The target was a YokE-like PH domain-containing protein from Staphylococcus. Its binding site ran along a β-strand, flanked by the N-terminal region, neighbouring loops and a helix nearer the C-terminus.

Target sequence: MNAKQKYVDVLTKEKPDLIEVLFEFEADVHPKINGKGHGEGAVFVGRVNLYVVLDNDVYDYVIANLHEVKFKNNMFDHSVEFKYGNSNEELKLKFEDKPETVEFAKVMENLSMERESYREYIDAQEQ

Starting minibinder, 65 residues: MERRARFFFMRGGKRYRAEDLEDEVYRELYRLAVMILLPPGRFTPEEIERAYEEVRRVLDRIDRQ

Co-folded model of the target and the binder:
Amino acid sequence: MNAKQKYVDVLTKEKPDLIEVLFEFEADVHPKINGKGHGEGAVFVGRVNLYVVLDNDVYDYVIANLHEVKFKNNMFDHSVEFKYGNSNEELKLKFEDKPETVEFAKVMENLSMERESYREYIDAQEQ
Amino acid sequence: MERRARFFFMRGGKRYRAEDLEDEVYRELYRLAVMILLPPGRFTPEEIERAYEEVRRVLDRIDRQ
């Protein structure tokens, strides 16, 4: 699902010099998992960084520093959680449905150092 | 019937969306996008730089239309 133009506008405004190929997803985003700052937003996946847009802010995550990937995929919760860097910061993304989550996982598999976790999830969903 | 990948190229604040492209241009940009996004070690830095140069040429071509 393409991201709404308003989220692209936020990314462009905050990163006016960005030149990159990006994959785009809409999600409920939790850039700080301690119950602070969450809601409808977008995720843009580039070569080095994952950009999370929430409200008027952009949160940058170096993809190589996203680790301990955990998918919570049941009938009512299509989400993925990451730990980030050494600070125990967490990122949580909640997708609308399983197809969206699988597409995100496929993109991340190509870019992540921890490919096997994404592949295992993808394979489980496509059987 | 294959679904188009949902990527876009961003340059100078302009978004070039995969879904808005003619089929031939889409296939051209898709191959370049995959090449750019593959993990380190698949392609040399020079090959990736050349891929970005090809992207720029394609985007310039789109802009002239």

In the starting model, the binder's first strand paired with the target through backbone hydrogen bonds to target E20 and L22. All structures and effects on binding described here were computed predictions, not laboratory measurements. Each round edited the incumbent, the best design so far, and edits were carried forward only where stated.

## Round 1: F7I/R17K

Binder F7, on the first strand, lay against target V21 and F23. Binder R17, on the second, touched target N2, hydrogen-bonded to the A3 backbone and formed a salt bridge with E24. Together the edits were predicted to be harmful. The model could no longer place the binder reliably, and neither edit could be singled out.

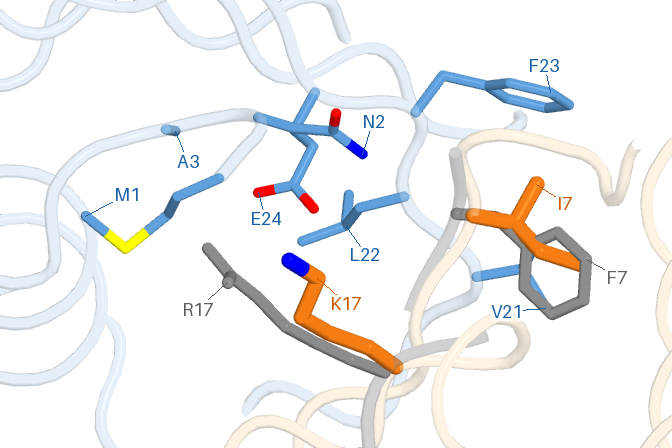
F7I/R17K near target N2, A3, V21, F23 and E24, with old side chains gray, new ones orange and target residues blue. Throughout, dashed lines are the polar contacts of just the one model drawn; some don't hold up in repeat predictions, and the text doesn't count them.

## Round 2: R15P/I48Q

On the binder's second strand, R15 touched target V8, hydrogen-bonded to Q5 and paired with E24; binder I48, in the second helix, had no consistent partner. The combination was predicted to be neutral. Proline retained only the V8 contact and glutamine grazed target R47, suggesting that the arginine's polar contacts were dispensable.

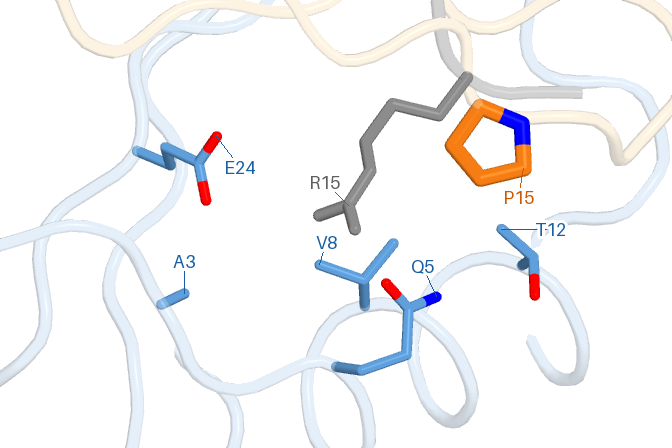
R15P with target Q5, V8 and E24.

## Round 3: M10S/P39E

The binder's first-strand M10 rested on target L11 and L18, and its loop residue P39 on target R115. Changing both was predicted to be harmless. Serine kept only the backbone bond to target E20, and glutamate found no lasting partner. The contacts did not explain why these losses were tolerated.

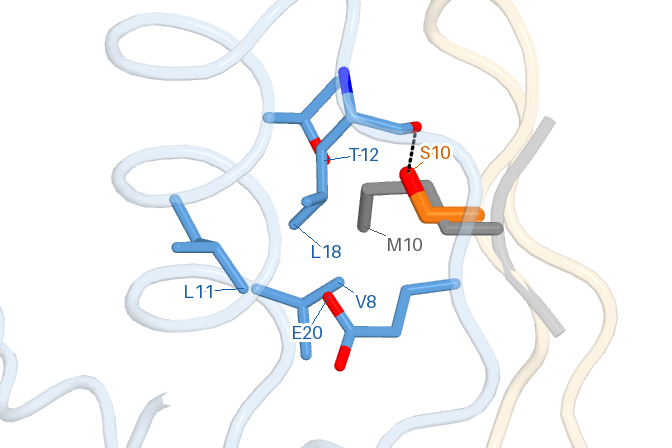
M10S with target L11, L18 and E20.

## Round 4: M10S

The same serine edit came alone, replacing the methionine beside target L11 and L18. It was predicted to be deleterious, and no dependable pose emerged. Serine was probably too small and polar to cover those leucines, a loss that P39E may have offset in round 3.

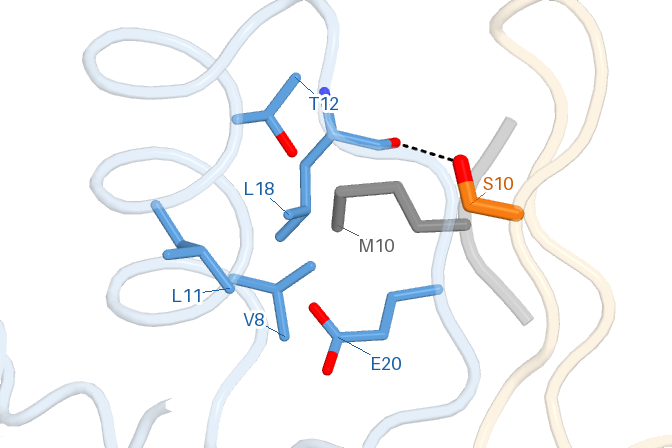
M10S among target V8, L11, T12 and L18.

## Round 5: R15V/R56E

Binder R15 contacted target Q5, V8 and E24, whereas R56, in the binder's second helix, made no regular contact. This pair was predicted to be beneficial and became the incumbent. Valine stayed against target V8, glutamate brushed target I19, and binder M10 gained target T12. Valine suits both strands and nonpolar neighbours, but either edit could have supplied the benefit.

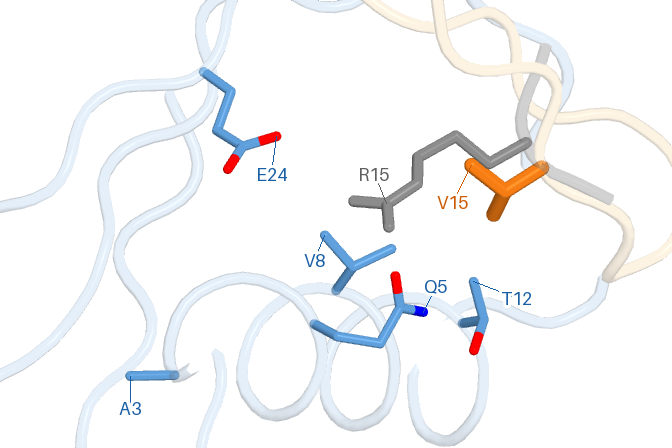
R15V beside target Q5, V8, T12 and E24.

## Round 6: R11I/P39L

Binder R11, on the first strand, only skimmed target L18, while binder P39 now sat against target N110. The edits were predicted to be neutral overall. Isoleucine lightly touched target L18 and I19, and leucine lost the proline's contact. New contacts from binder L38 and Y52 brought no net advantage.

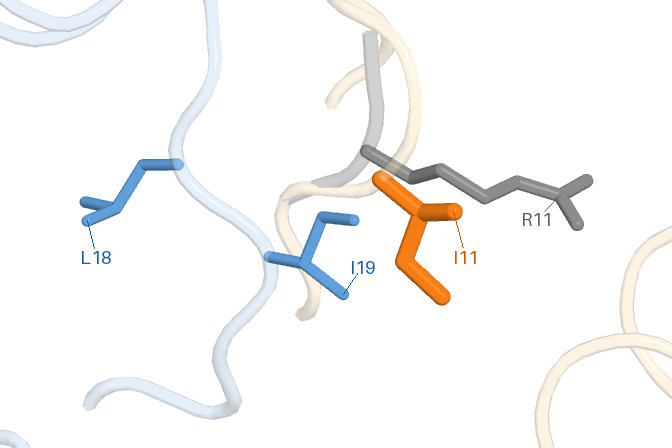
R11I with target L18 and I19.

## Round 7: F7H

Histidine replaced binder F7, whose ring covered target V21 and F23. The substitution was predicted to be harmful. Only the F23 contact survived, and the more polar ring was probably a poorer match for this hydrophobic patch.

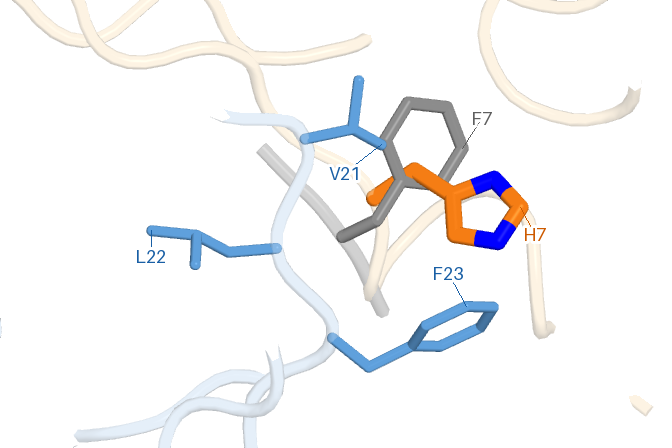
F7H beside target V21, L22 and F23.

## Round 8: R11L

Binder R11, at the fringe of target L18, became leucine, a change predicted to be deleterious. Leucine made only glancing contact with target L18 and I19, much as isoleucine had in round 6, so the contacts offered no clear explanation.

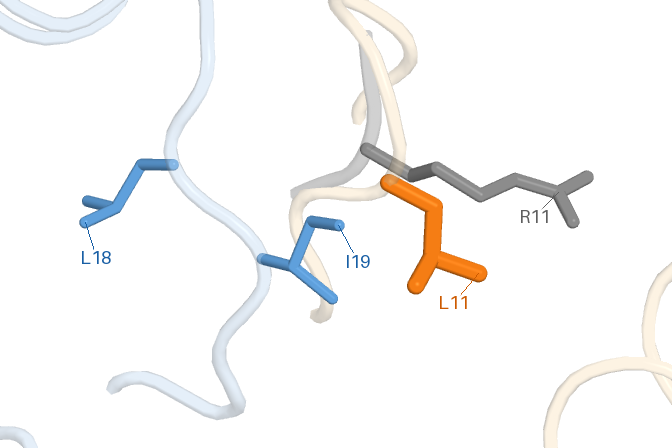
R11L with target L18 and I19.

## Round 9: P39E

Glutamate alone replaced the binder's loop proline, which leaned on target N110. The effect was predicted to be neutral. The new side chain had no stable partner, suggesting that the proline's contact contributed little.

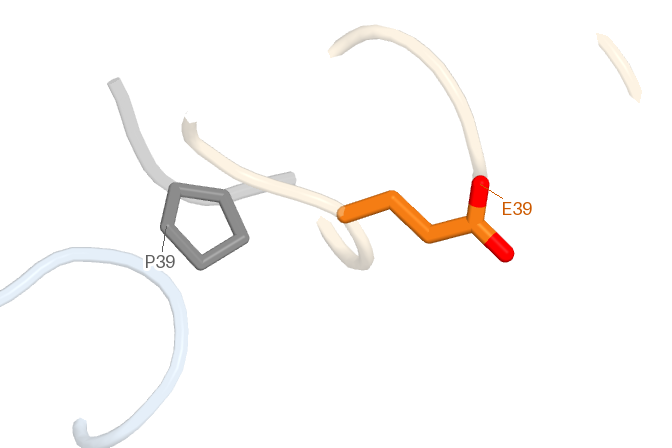
P39E, with the old binder superimposed on the new pose.

## Round 10: F9V

In the middle of the binder's first strand, F9 pressed against target V21. Valine was predicted to be strongly beneficial, and this variant became the incumbent. It scarcely reached target E20 and V21, and binder F7 and I36 lost their V21 contacts, but binder R11 now met target I19 and binder Y52 met target E20. A smaller, strand-favoring residue may have let the surrounding surfaces settle together.

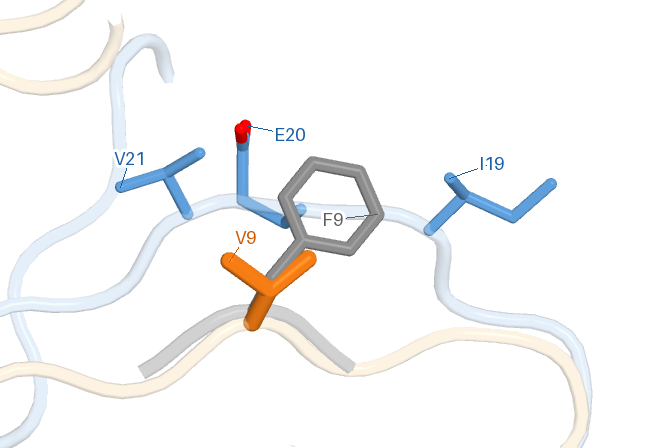
F9V with target I19, E20 and V21.

## Round 11: R6F

Binder R6, in the loop before the first strand, formed salt bridges with target E100 and E103 and contacted M1, N2 and E24. Phenylalanine here was predicted to be very harmful. The ring still touched those last three residues, but both salt bridges vanished. Losing the positive charge beside two glutamates was the likely cost.

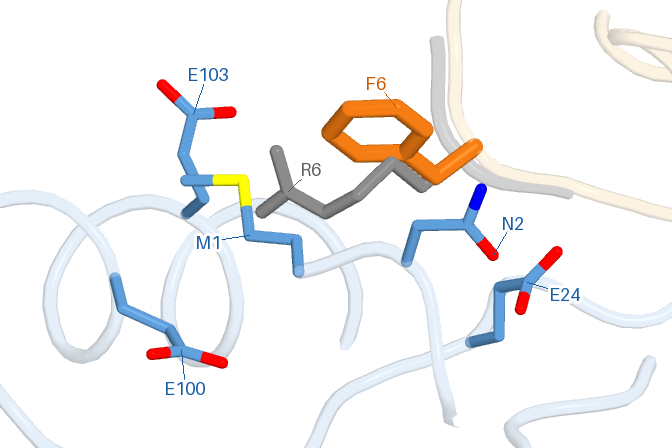
R6F among target M1, N2, E24, E100 and E103.

## Round 12: L37Q

From the binder's first helix, L37 reached target V21, F23, G46 and R47. Its replacement was predicted to be harmless. Glutamine lay against target F23 and L111, while binder F7 regained target V21, perhaps compensating for the missing leucine.

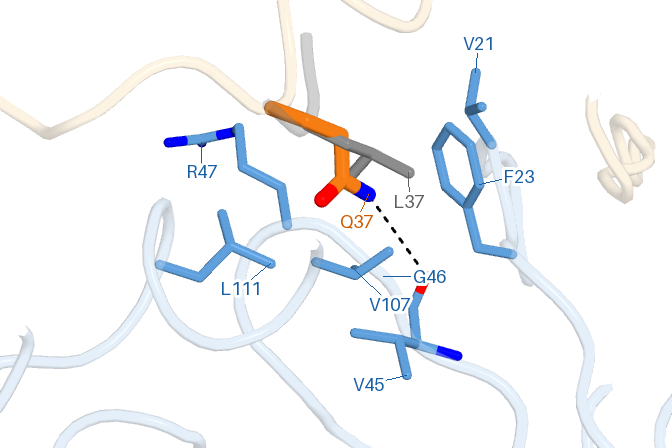
L37Q with target V21, F23, G46, R47 and L111.

## Round 13: R6S/M10S

Serines replaced binder R6, the partner of target E100 and E103, and binder M10, nestled among target L11, T12, K15 and L18. The pair was predicted to be severely deleterious. Backbone bonds to target E24 and E20 persisted, but the salt bridges and methionine packing disappeared. Both losses probably mattered, given rounds 4 and 11.

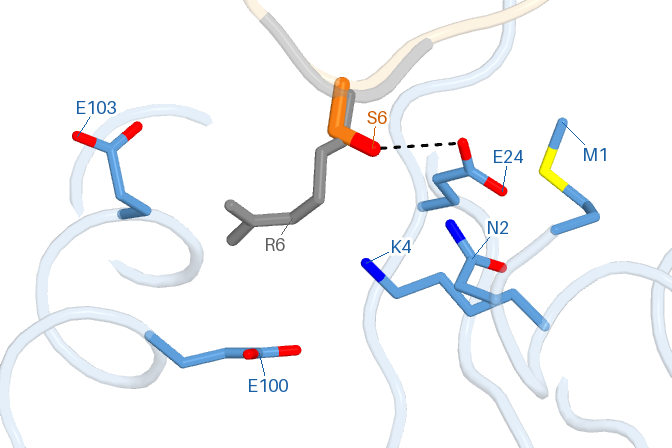
R6S with target E24, E100 and E103.

## Round 14: P39E

This edit returned on an incumbent carrying F9V, in which binder P39 only grazed target N110. Now it was predicted to be helpful, and it was kept. Glutamate still had no steady partner, but binder L38 gained target F23 and binder P40 gained target N110. Removing proline may have let its neighbours adjust, a benefit that apparently depended on the rest of the sequence.

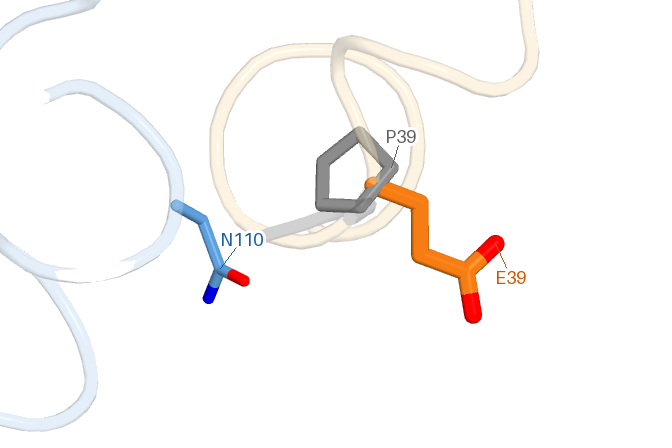
P39E near target N110.

## Round 15: L38F

At the end of the binder's first helix, L38 touched target F23 and V107, and its backbone hydrogen-bonded to target N110. Enlarging it was predicted to be highly deleterious. Phenylalanine kept both nonpolar contacts but lost the hydrogen bond, and binder R6, F8 and R17 also lost contacts. The ring may have shifted the whole binder.

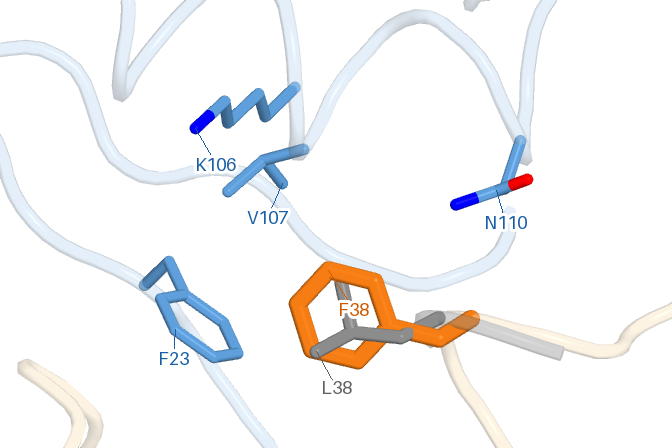
L38F with target F23, V107 and N110.

## Round 16: R6L

Leucine took the place of binder R6, which bridged to target E100 and E103. The edit was predicted to be harmful. Packing against target M1 and N2 remained, without the salt bridges or the hydrogen bond to M1. As with phenylalanine, nonpolar contact seemed unable to replace those interactions.

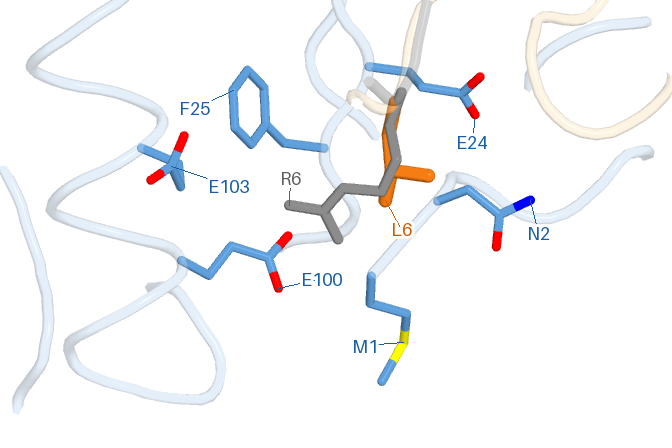
R6L among target M1, N2, E100 and E103.

## Round 17: M10Y

Binder M10 occupied the space among target L11, T12, K15 and L18. Tyrosine was predicted to be very harmful there. It added hydrogen bonds to the T12 and K15 backbones but lost L11, while binder G13 lost its backbone bond to target P16. The rigid ring probably fitted poorly where flexible methionine could bend.

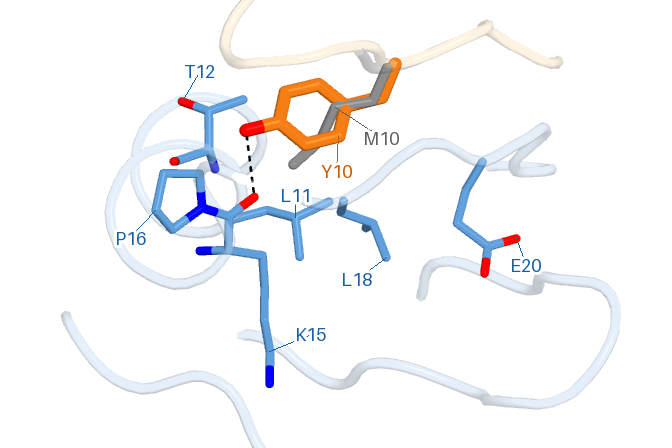
M10Y with target L11, T12, K15, P16 and L18.

## Round 18: F8M

On the binder's first strand, F8 contacted target V8, L11, L22, E24 and F44. Methionine was predicted to be neutral, leaving the incumbent in place. It preserved packing with target V8, L22 and F44 and the backbone bond to L22, suggesting that hydrophobic bulk mattered more than aromaticity.

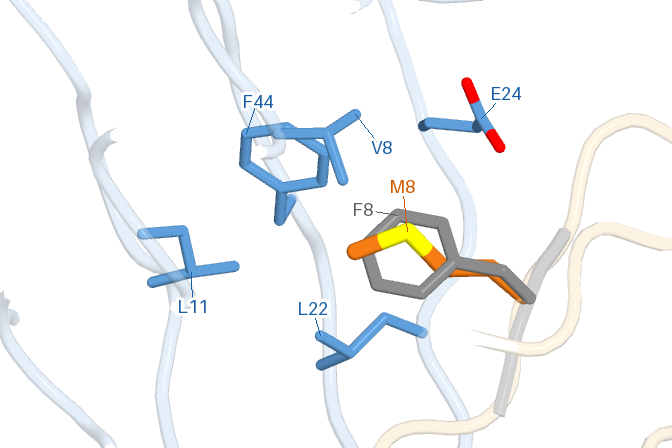
F8M among target V8, L11, L22, E24 and F44.

## The final design and what the predictions favored

The best design was the incumbent from round 14. It carried F9V/R15V/P39E/R56E, a combination predicted to be strongly beneficial relative to the start, and its interface was modelled with confidence.

Final sequence: MERRARFFVMRGGKVYRAEDLEDEVYRELYRLAVMILLEPGRFTPEEIERAYEEVERVLDRIDRQ

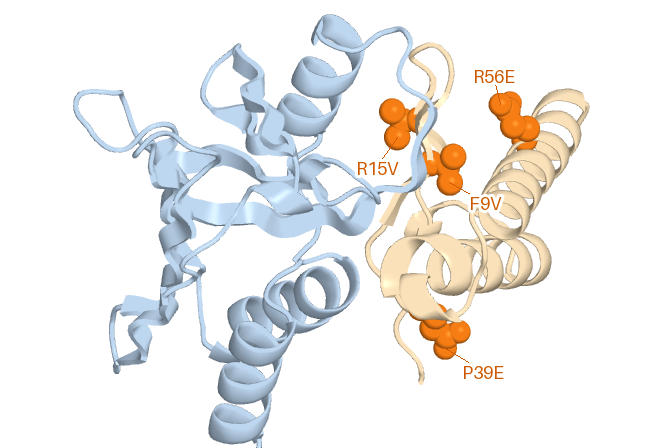
The final complex, with the target pale blue, the binder pale orange and side chains that differ from the start as orange spheres.

The predictions favored a binder whose backbone paired with target E20, L22 and E24. Along that stretch of the binder, they preferred arginine at position 6 for target E100 and E103, phenylalanine at 7 for target F23, phenylalanine or methionine at 8, compact valine at 9, and methionine at 10 for target L11 and L18. Elsewhere on the binder, leucine at 38 suited target F23 and V107, position 37 tolerated glutamine, and glutamate at 39 improved the incumbent only after F9V. Binder V15 and E56 were supported only as a pair.

The binder changes to avoid, by these predictions, were uncharged residues at 6, histidine at 7, serine or tyrosine at 10, leucine at 11 and phenylalanine at 38. Matching charge and size to each patch appeared to matter more than adding bulk or hydrogen bonds.